Designing a minibinder against a Post-SET domain-containing protein

The target is a Post-SET domain-containing protein from Plasmodiophoridae, possibly a single domain of it.

Target sequence: MSLFADAPAPSIVASDGVRPEPQLFTFRHDSSGKFVAAVAALKTGTTVFEEVGEVRSLPDKYTLQLDDGQHMLCAGPLIFCNHSCEPNCKAQVEYGLVRMVAIKQINAGDPITFDYNTTEWDMASPFDCICGASNCKKRVAGFKNLTPAQKADIDRALMSPFILEKATQPAKQA

Starting binder sequence: QEILTPPELEIEKQRIYSTARLEELRGKLEKFKKRGPSEKDIRIMEKLLKFAEEKINRGDFEGAKILMNDFSNLLEERLAQQ

In silico complex, binder last:
């Protein structure tokens, strides 16, 4: 008879009066690295996750832009959401709080993606796009660096408040 | 007459602490509004405190702390510009 038959069960400690919500995403790995994927089918409008972050003045590859000189540090799943030129989510930005919201049906196992050009004006760490979309823009460098046709292709409803505001300002003289 | 375990007592302390800070920041926002700041800044600051309250209510005190720190840093920045 085993006197140690009771291995500790995984401990899930509910916060006061709130039961843990099931997590809708998981981390997966492939040859390109770690990324966020859906654990189940998700319908349009689903909030996949919500993330808060410390606001800092300088961007890097771990930040999401909120405004000129204001960038949210992404210490959670957001930094592992890949870019796509035909995304399945949008980043709904509320300053230092961001919700990843499905904009189309997502199948179990699908990568969670959004268009980085909808939040970043002029990216500190641009890269060549490998999203595979038929409308792929080839380079991810922020909204500023898109051609006029490419800017027009992005649904304004996907743009962060910052990008929407910035995109509608008159061009400044050099 | 509830007897709280040490972890439950710590959670209650965090909730009390976070709520008191939230109320302090609400007072600071009201004073800041009197200086005639932009409507954009008011909306952002109000949302930060609203979301911090929601985090506190859900027991996410670390999330609330981050949002309240973001509020404080933004407020200090805007006051330095005035």
């Amino acid at each position: 008879m085993s006197l140690f038959a009771d291995a500790p069960a995984p401990s899930i400690v509910a916060s006061d009066g709130v039961r843990p919500e099931p997590q809708l995403f998981t981390f997966r790995h492939d040859s390109s690295g770690k990324f966020v994927a859906a654990v189940a089918a998700l319908k349009t409008g689903t909030t996949v996750f919500e993330e808060v972050g410390e606001v800092r003045s300088l961007p890097d590859k771990y930040t999401l832009q909120l405004d000129d000189g204001q960038h949210m540090l992404c210490a959670g799943p957001l930094i592992f959401c890949n870019h796509s030129c035909e995304p399945n989510c949008k980043a709904q930005v509320e300053y230092g709080l961001v919700r990843m919201v499905a904009i189309k049906q997502i199948n179990a196992g699908d990568p969670i993606t959004f268009d980085y050009n909808t939040t970043e004006w002029d990216m500190a760490s641009p890269f060549d796009c490998i999203c595979g979309a038929s409308n792929c823009k080839k380079r991810v460098a922020g909204f500023k660096n898109l051609t006029p046709a490419q800017k027009a292709d992005i649904d304004r409803a996907l743009m962060s408040p910052f990008i929407l505001e910035k995109a509608t300002q008159p061009a400044k003289q050099a | 007459q509830e007897i709280l375990t040490p972890p439950e007592l710590e959670i209650e302390k965090q909730r009390i602490y976070s709520t008191a800070r939230l109320e302090e920041l609400r007072g600071k926002l009201e004073k800041f509004k009197k200086r005639g700041p932009s409507e954009k800044d008011i909306r952002i600051m109000e949302k930060l405190l609203k979301f911090a309250e929601e985090k506190i209510n859900r027991g996410d005190f670390e999330g609330a702390k981050i949002l309240m720190n973001d509020f404080s840093n933004l407020l200090e920045e805007r006051l330095a510009q005035q």

All structures and effects here are computed predictions, not measurements, and real binding may differ.

Trial 1, K47Y+E77N+R78H, is expected to hurt greatly relative to the starting binder, our first reference. Binder K47, on helix 2, forms a salt bridge with target E94, which neutral tyrosine cannot replace, while E77 and R78, on helix 3, only graze target Q70. The variant has no reliable placement on the target, so we cannot tell which mutation matters.

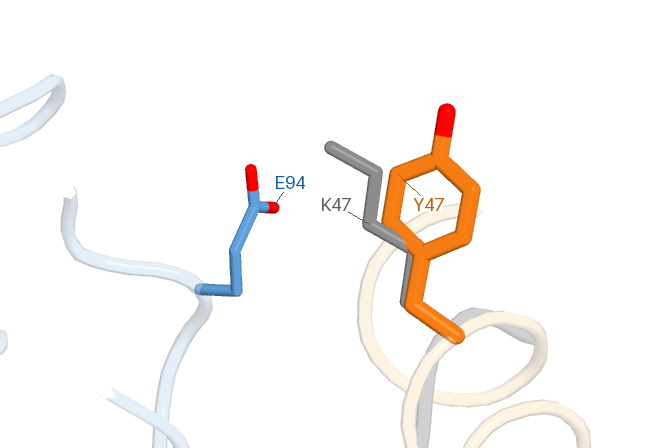
K47Y beside target E94, overlaid on the reference pose, with the old side chain gray, the new one orange and the target blue. These views use one predicted model apiece and draw its polar contacts as dashes; the description keeps to bonds found in a majority of the models.

In trial 2, E54K sharply underperforms in silico. Binder E54, on helix 2, lies just within reach of target R99, and with lysine there the model finds no dependable pose. The contact is marginal, but the charge reversal may turn a weak attraction into repulsion.

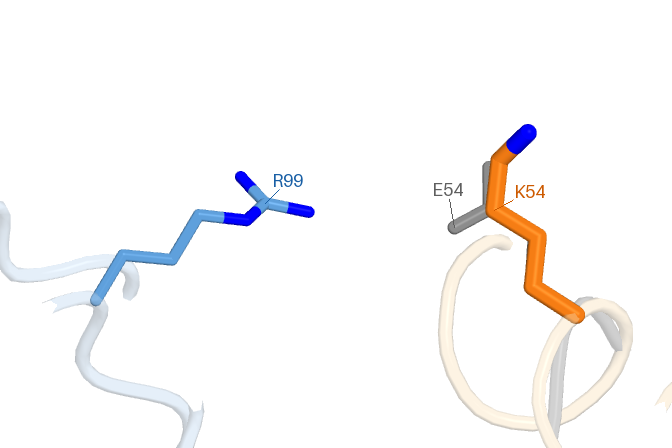
E54K near target R99, overlaid on the reference pose.

Trial 3, K47R+E54M+K55S, is much less likely to bind, by the model. Arginine retains the charge that K47 offers target E94, but serine gives up the salt bridge from K55, on helix 2, to target E50, and methionine removes the acid near target R99. No trustworthy pose emerges, and the effects cannot be separated.

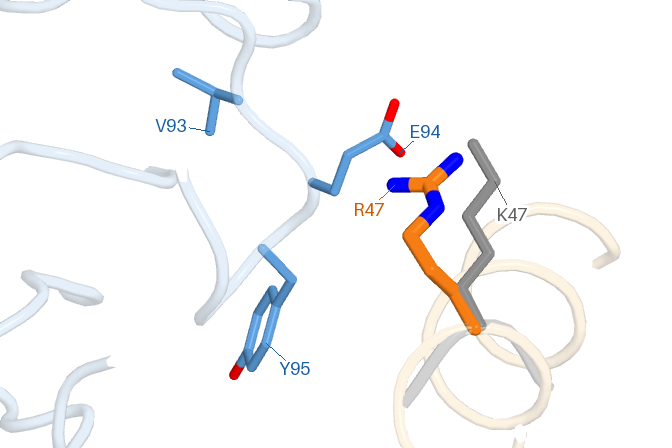
K47R with target V93, E94 and Y95, overlaid on the reference pose.

With I11L+F51M+E54K in trial 4, the modelled interface deteriorates badly. Binder I11, on helix 1, has no stable contact, whereas F51, on helix 2, rests against target E94 and L97. The pose becomes uncertain, but E54K does that alone, so we learn little about the other mutations.

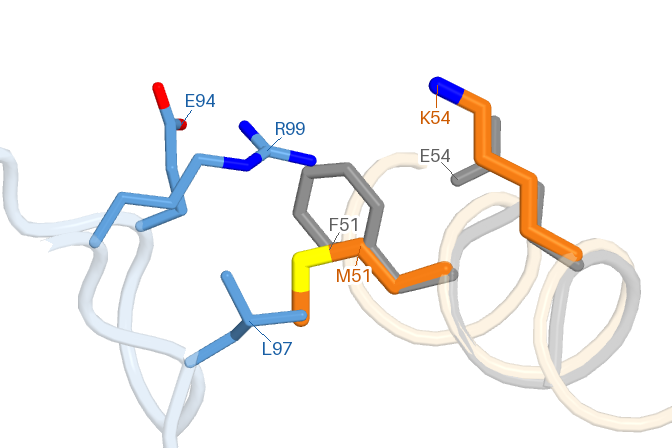
F51M and E54K with target E94, L97 and R99, overlaid on the reference pose.

Trial 5, E77M, is expected to reduce affinity sharply. Replacing this acid with a nonpolar side chain leaves the binder without a reliable pose. Its faint contact with target Q70 does not explain so large an effect.

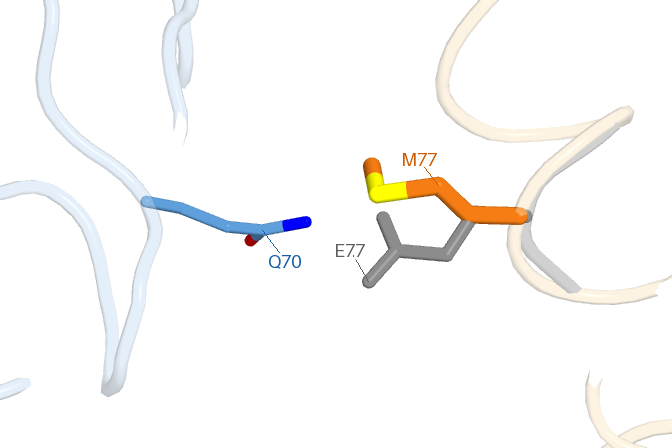
E77M near target Q70, overlaid on the reference pose.

Trial 6, P7E+Y17E+R58K, strongly outperforms in silico and becomes the reference. Positions 7 and 17, on helix 1, make no lasting target contact before or after. On helix 2, R58 brushes target V18 and E50, and K58 does the same while also just reaching target E21. These small differences do not account for the gain, and no single mutation can be credited.

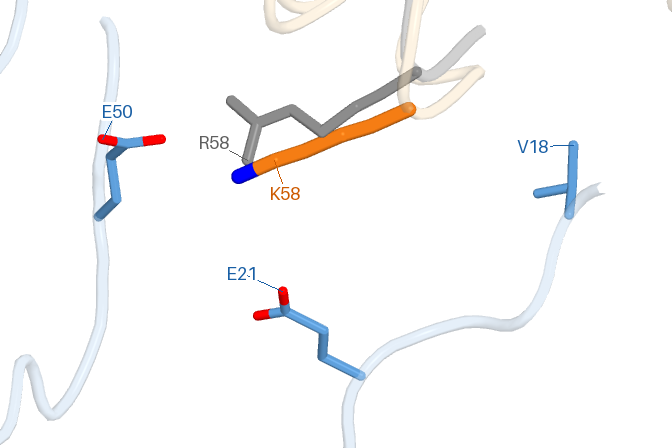
R58K with target V18, E21 and E50.

In trial 7, D70V is expected to enhance affinity, and it is carried forward. Binder D70, on helix 3, lies against target E54 and V55 and hydrogen bonds to the V55 backbone. Valine loses that bond but keeps both neighbours and adds target Y95. The pose shifts, and binder L67, also on helix 3, picks up target L97. Nonpolar packing probably suits this spot better than an acid held next to the target's own acid, E54.

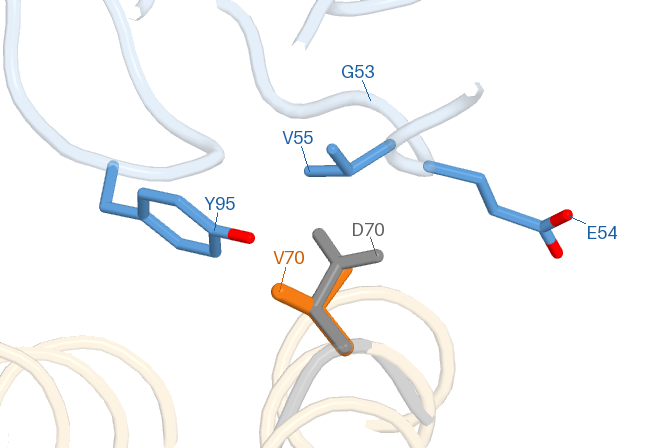
D70V with target G53, E54, V55 and Y95, the old binder overlaid on the new pose.

Trial 8, I44L, is expected to hurt. Both isomers, on helix 2, sit against target Y95, but with leucine the pose shifts and binder L74, on helix 3, loses its contact with that tyrosine. Shape seems to matter here as well as hydrophobicity.

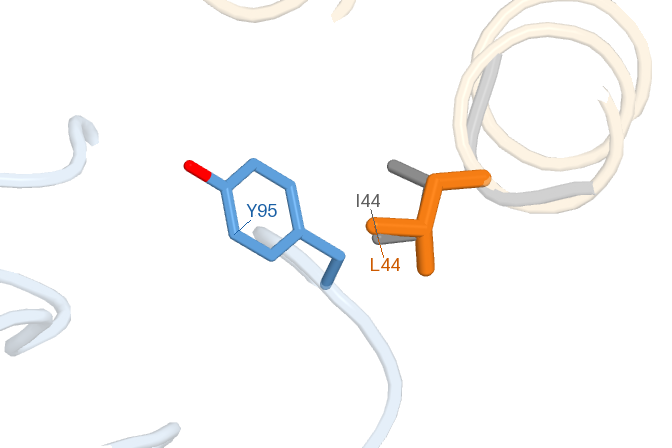
I44L against target Y95, the old binder overlaid on the new pose.

The modelled interface deteriorates markedly in trial 9, K47G+L48M+I66T. Glycine removes the salt bridge to target E94 and may loosen helix 2, while M48 retains leucine's contact with target Y95. On helix 3, I66 covers target V52, G53 and E54, but the smaller, more polar threonine misses E54. In the shifted pose, binder K55 gains target V52 and binder L67 gains target G96, apparently without making up for the losses.

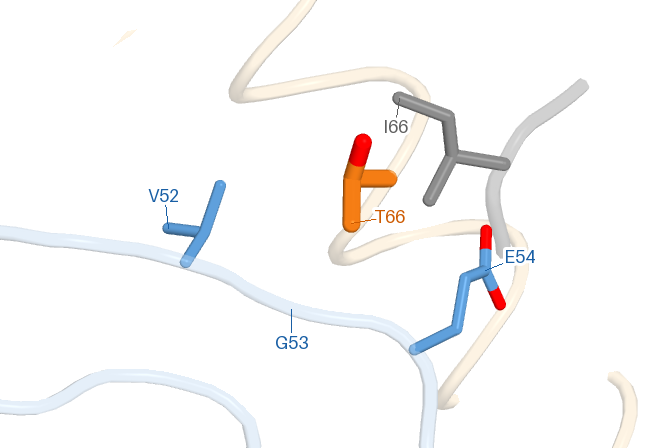
I66T with target V52, G53 and E54.

Trial 10, F51M+K58Q+L74R, underperforms by a wide margin in silico. Binder M51 still meets target E94 and L97, and position 58 trades a faint contact with target E50 for one with D16. R74 stays against target Y95 and adds hydrogen bonds to it and to target Q70, while binder L67 gains target G96. Extra contacts need not mean improvement: losing an aromatic ring or partly burying a charge could cost more, though neither is tested alone.

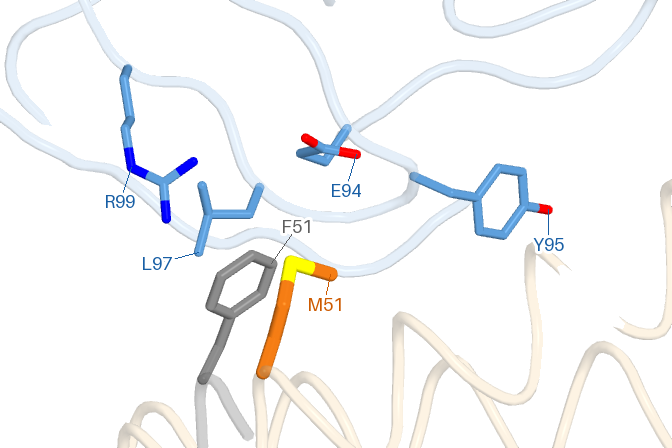
F51M with target E94, Y95, L97 and R99.

Trial 11, K40F+K47I+F51M, is far less likely to bind, by the model. Binder K40, on helix 2, pairs with target D67, as K47 does with target E94. Nonpolar replacements can form neither salt bridge, which may be why no convincing pose remains, although F51M could also contribute.

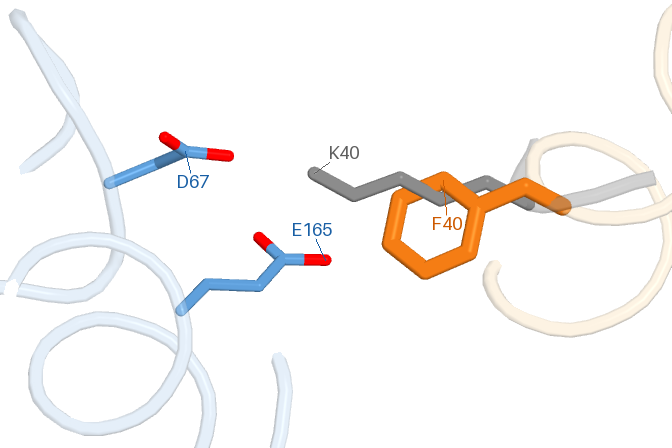
K40F with target D67 and E165, overlaid on the reference pose.

In trial 12, E62L+I66V+L74P is expected to hurt severely. All are on helix 3, where E62 has no steady partner, I66 covers target V52 through E54, and L74 meets target Y95. The model cannot place this variant reliably. Valine offers less packing surface, and proline, lacking a backbone NH, may disrupt the helix.

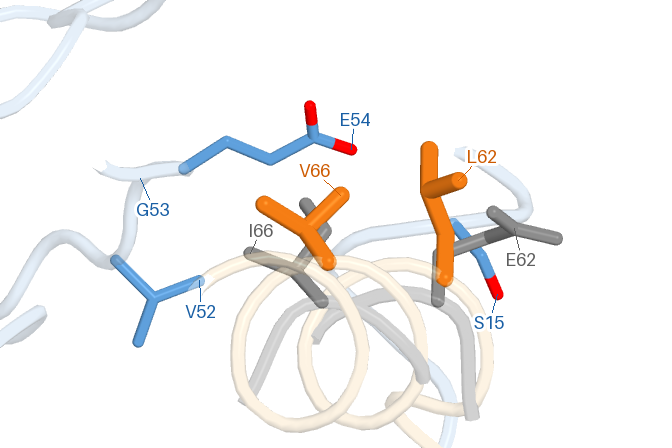
I66V and E62L with target S15, V52, G53 and E54, overlaid on the reference pose.

Trial 13, K40N+F51K+I66W, is expected to reduce affinity greatly, and its pose is uncertain. Asparagine removes the charge facing target D67, lysine puts a charge where phenylalanine meets target L97, and tryptophan may be too bulky against target V52 and G53. Any of these could be responsible.

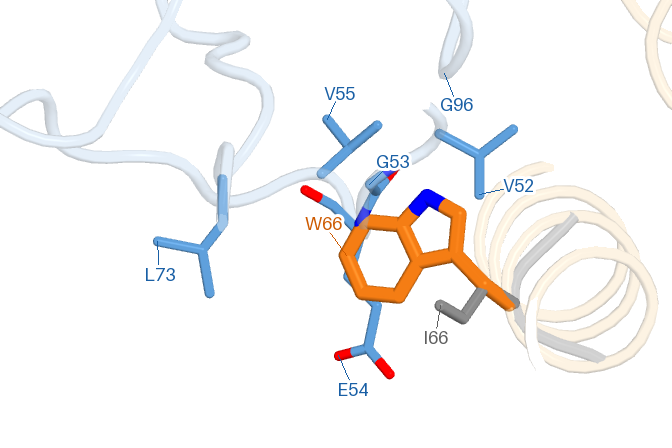
I66W with target V52, G53, E54, V55, L73 and G96, overlaid on the reference pose.

Trial 14, I11H+K47G+L67F, heavily underperforms in silico, with no dependable pose. In the reference, binder I11 only skims target D16, K47 pairs with target E94, and L67 nestles against target V52 and L97. Losing the salt bridge and crowding that nonpolar patch with a ring are both plausible causes.

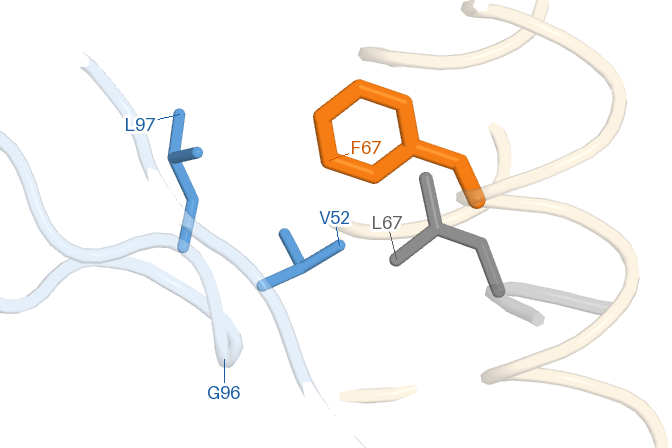
L67F with target V52, G96 and L97.

With L9Q+G63A+N69R in trial 15, the modelled interface improves, giving a new reference. Position 9, on helix 1, has no steady contact either way. On helix 3, alanine turns glycine's glancing contact with target V52 into real packing, and R69 lies along target E54 and forms a salt bridge where asparagine hardly reached. Binder L67 loses target L97. Both new interactions make chemical sense, but their separate contributions are unknown.

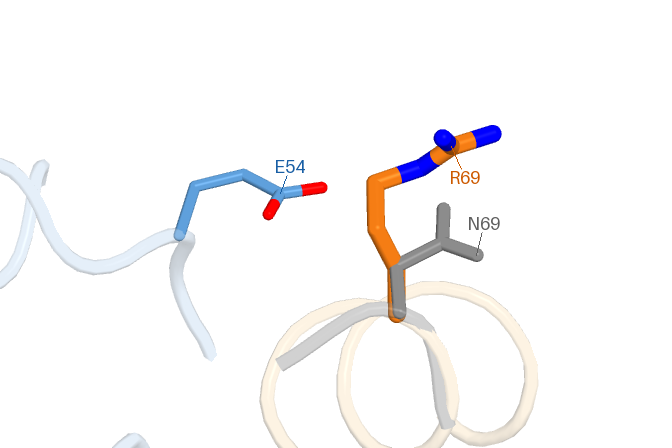
N69R with target E54.

Trial 16, K40H, is expected to hurt substantially. The salt bridge to target D67 disappears and the binder adopts a different pose, with H40 resting on target E50 and hydrogen bonding to it. Histidine is shorter and mostly uncharged, so the result suggests that lysine's charge and reach help hold the binder in position.

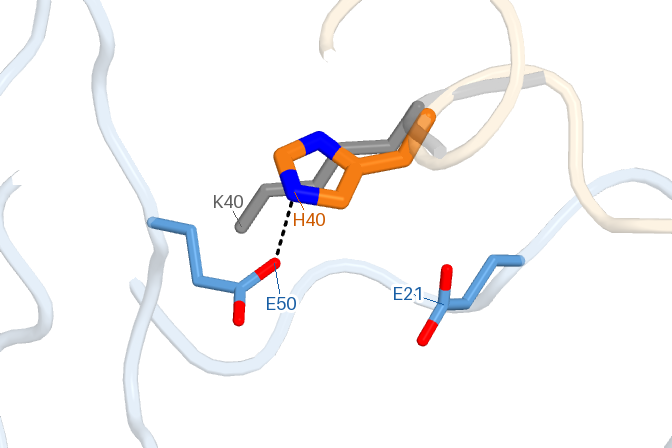
K40H with target E21 and E50, the old binder overlaid on the new pose.

Trial 17, K55H+I66K+V70N, is much less likely to bind, by the model. Binder H55 makes a hydrogen bond to target E50 in place of a salt bridge, although binder K58 now pairs with that acid. K66 keeps target V52 but loses G53 and E54. N70 stays against target V55 and hydrogen bonds to the backbone of G53 and V55, yet no longer packs against target E54 or Y95. The new polar interactions seem a poor exchange for the lost packing.

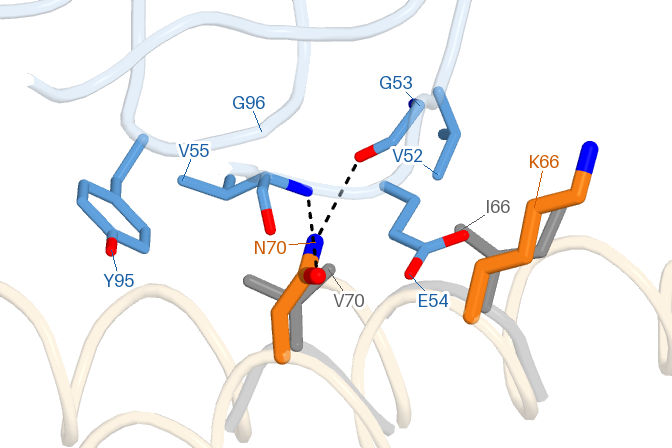
V70N and I66K with target V52, G53, E54, V55, Y95 and G96.

In trial 18, V70T is expected to reduce affinity markedly. Threonine keeps target Y95 but loses target E54 and V55. Binder R69 also stops packing against target E54, and binder L74 leaves target Y95. Threonine is nearly valine's shape, with a hydroxyl replacing a methyl, so polarity is the likely problem, consistent with the aspartate and asparagine results.

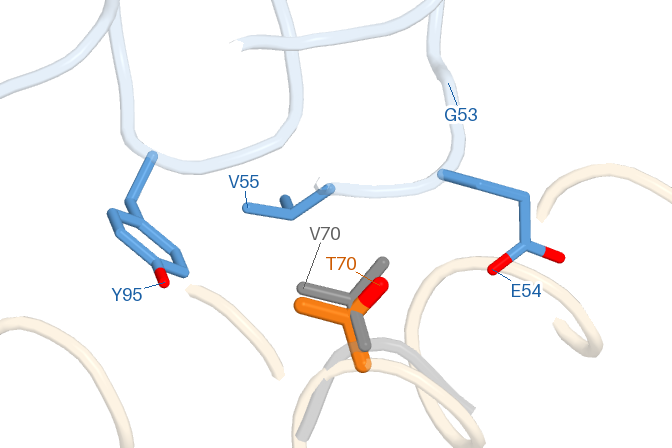
V70T with target G53, E54, V55 and Y95.

The best design is therefore that of trial 15, carrying P7E+L9Q+Y17E+R58K+G63A+N69R+D70V. It far outperforms the starting binder in silico, and its interface is predicted with confidence.

Final binder sequence: QEILTPEEQEIEKQRIESTARLEELRGKLEKFKKRGPSEKDIRIMEKLLKFAEEKINKGDFEAAKILMRVFSNLLEERLAQQ

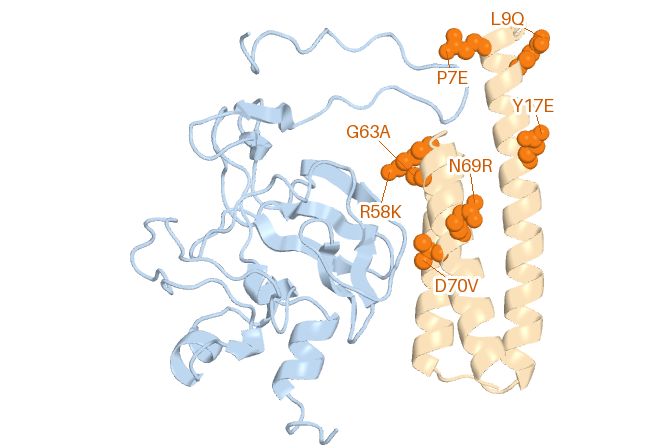
The final complex, with the target pale blue, the binder pale orange and the side chains that differ from the start as orange spheres.

For this target, the predictions favor a nonpolar core on binder helices 2 and 3. Binder I44, L48, V70 and L74 gather on target Y95, F51 covers target E94 and L97, and A63, I66 and L67 meet target V52, with I66 and V70 extending along the stretch that follows it. The clearest single-mutation evidence supports valine at 70 and isoleucine at 44.

Around that core, the predictions favor long, positively charged side chains facing the target's acids: binder K40 with target D67, K47 with E94, K55 with E50 and R69 with E54. Of these, only K40 is tested alone. The binder's own acids, E54 and E77, are worth keeping despite their faint contacts, since the single mutation tried at each is strongly disfavored in the starting design. The changes to avoid, by the model, are giving up the salt bridges, putting polar groups into the core even when they add hydrogen bonds, and probably placing proline or glycine within the contacting stretches of the helices.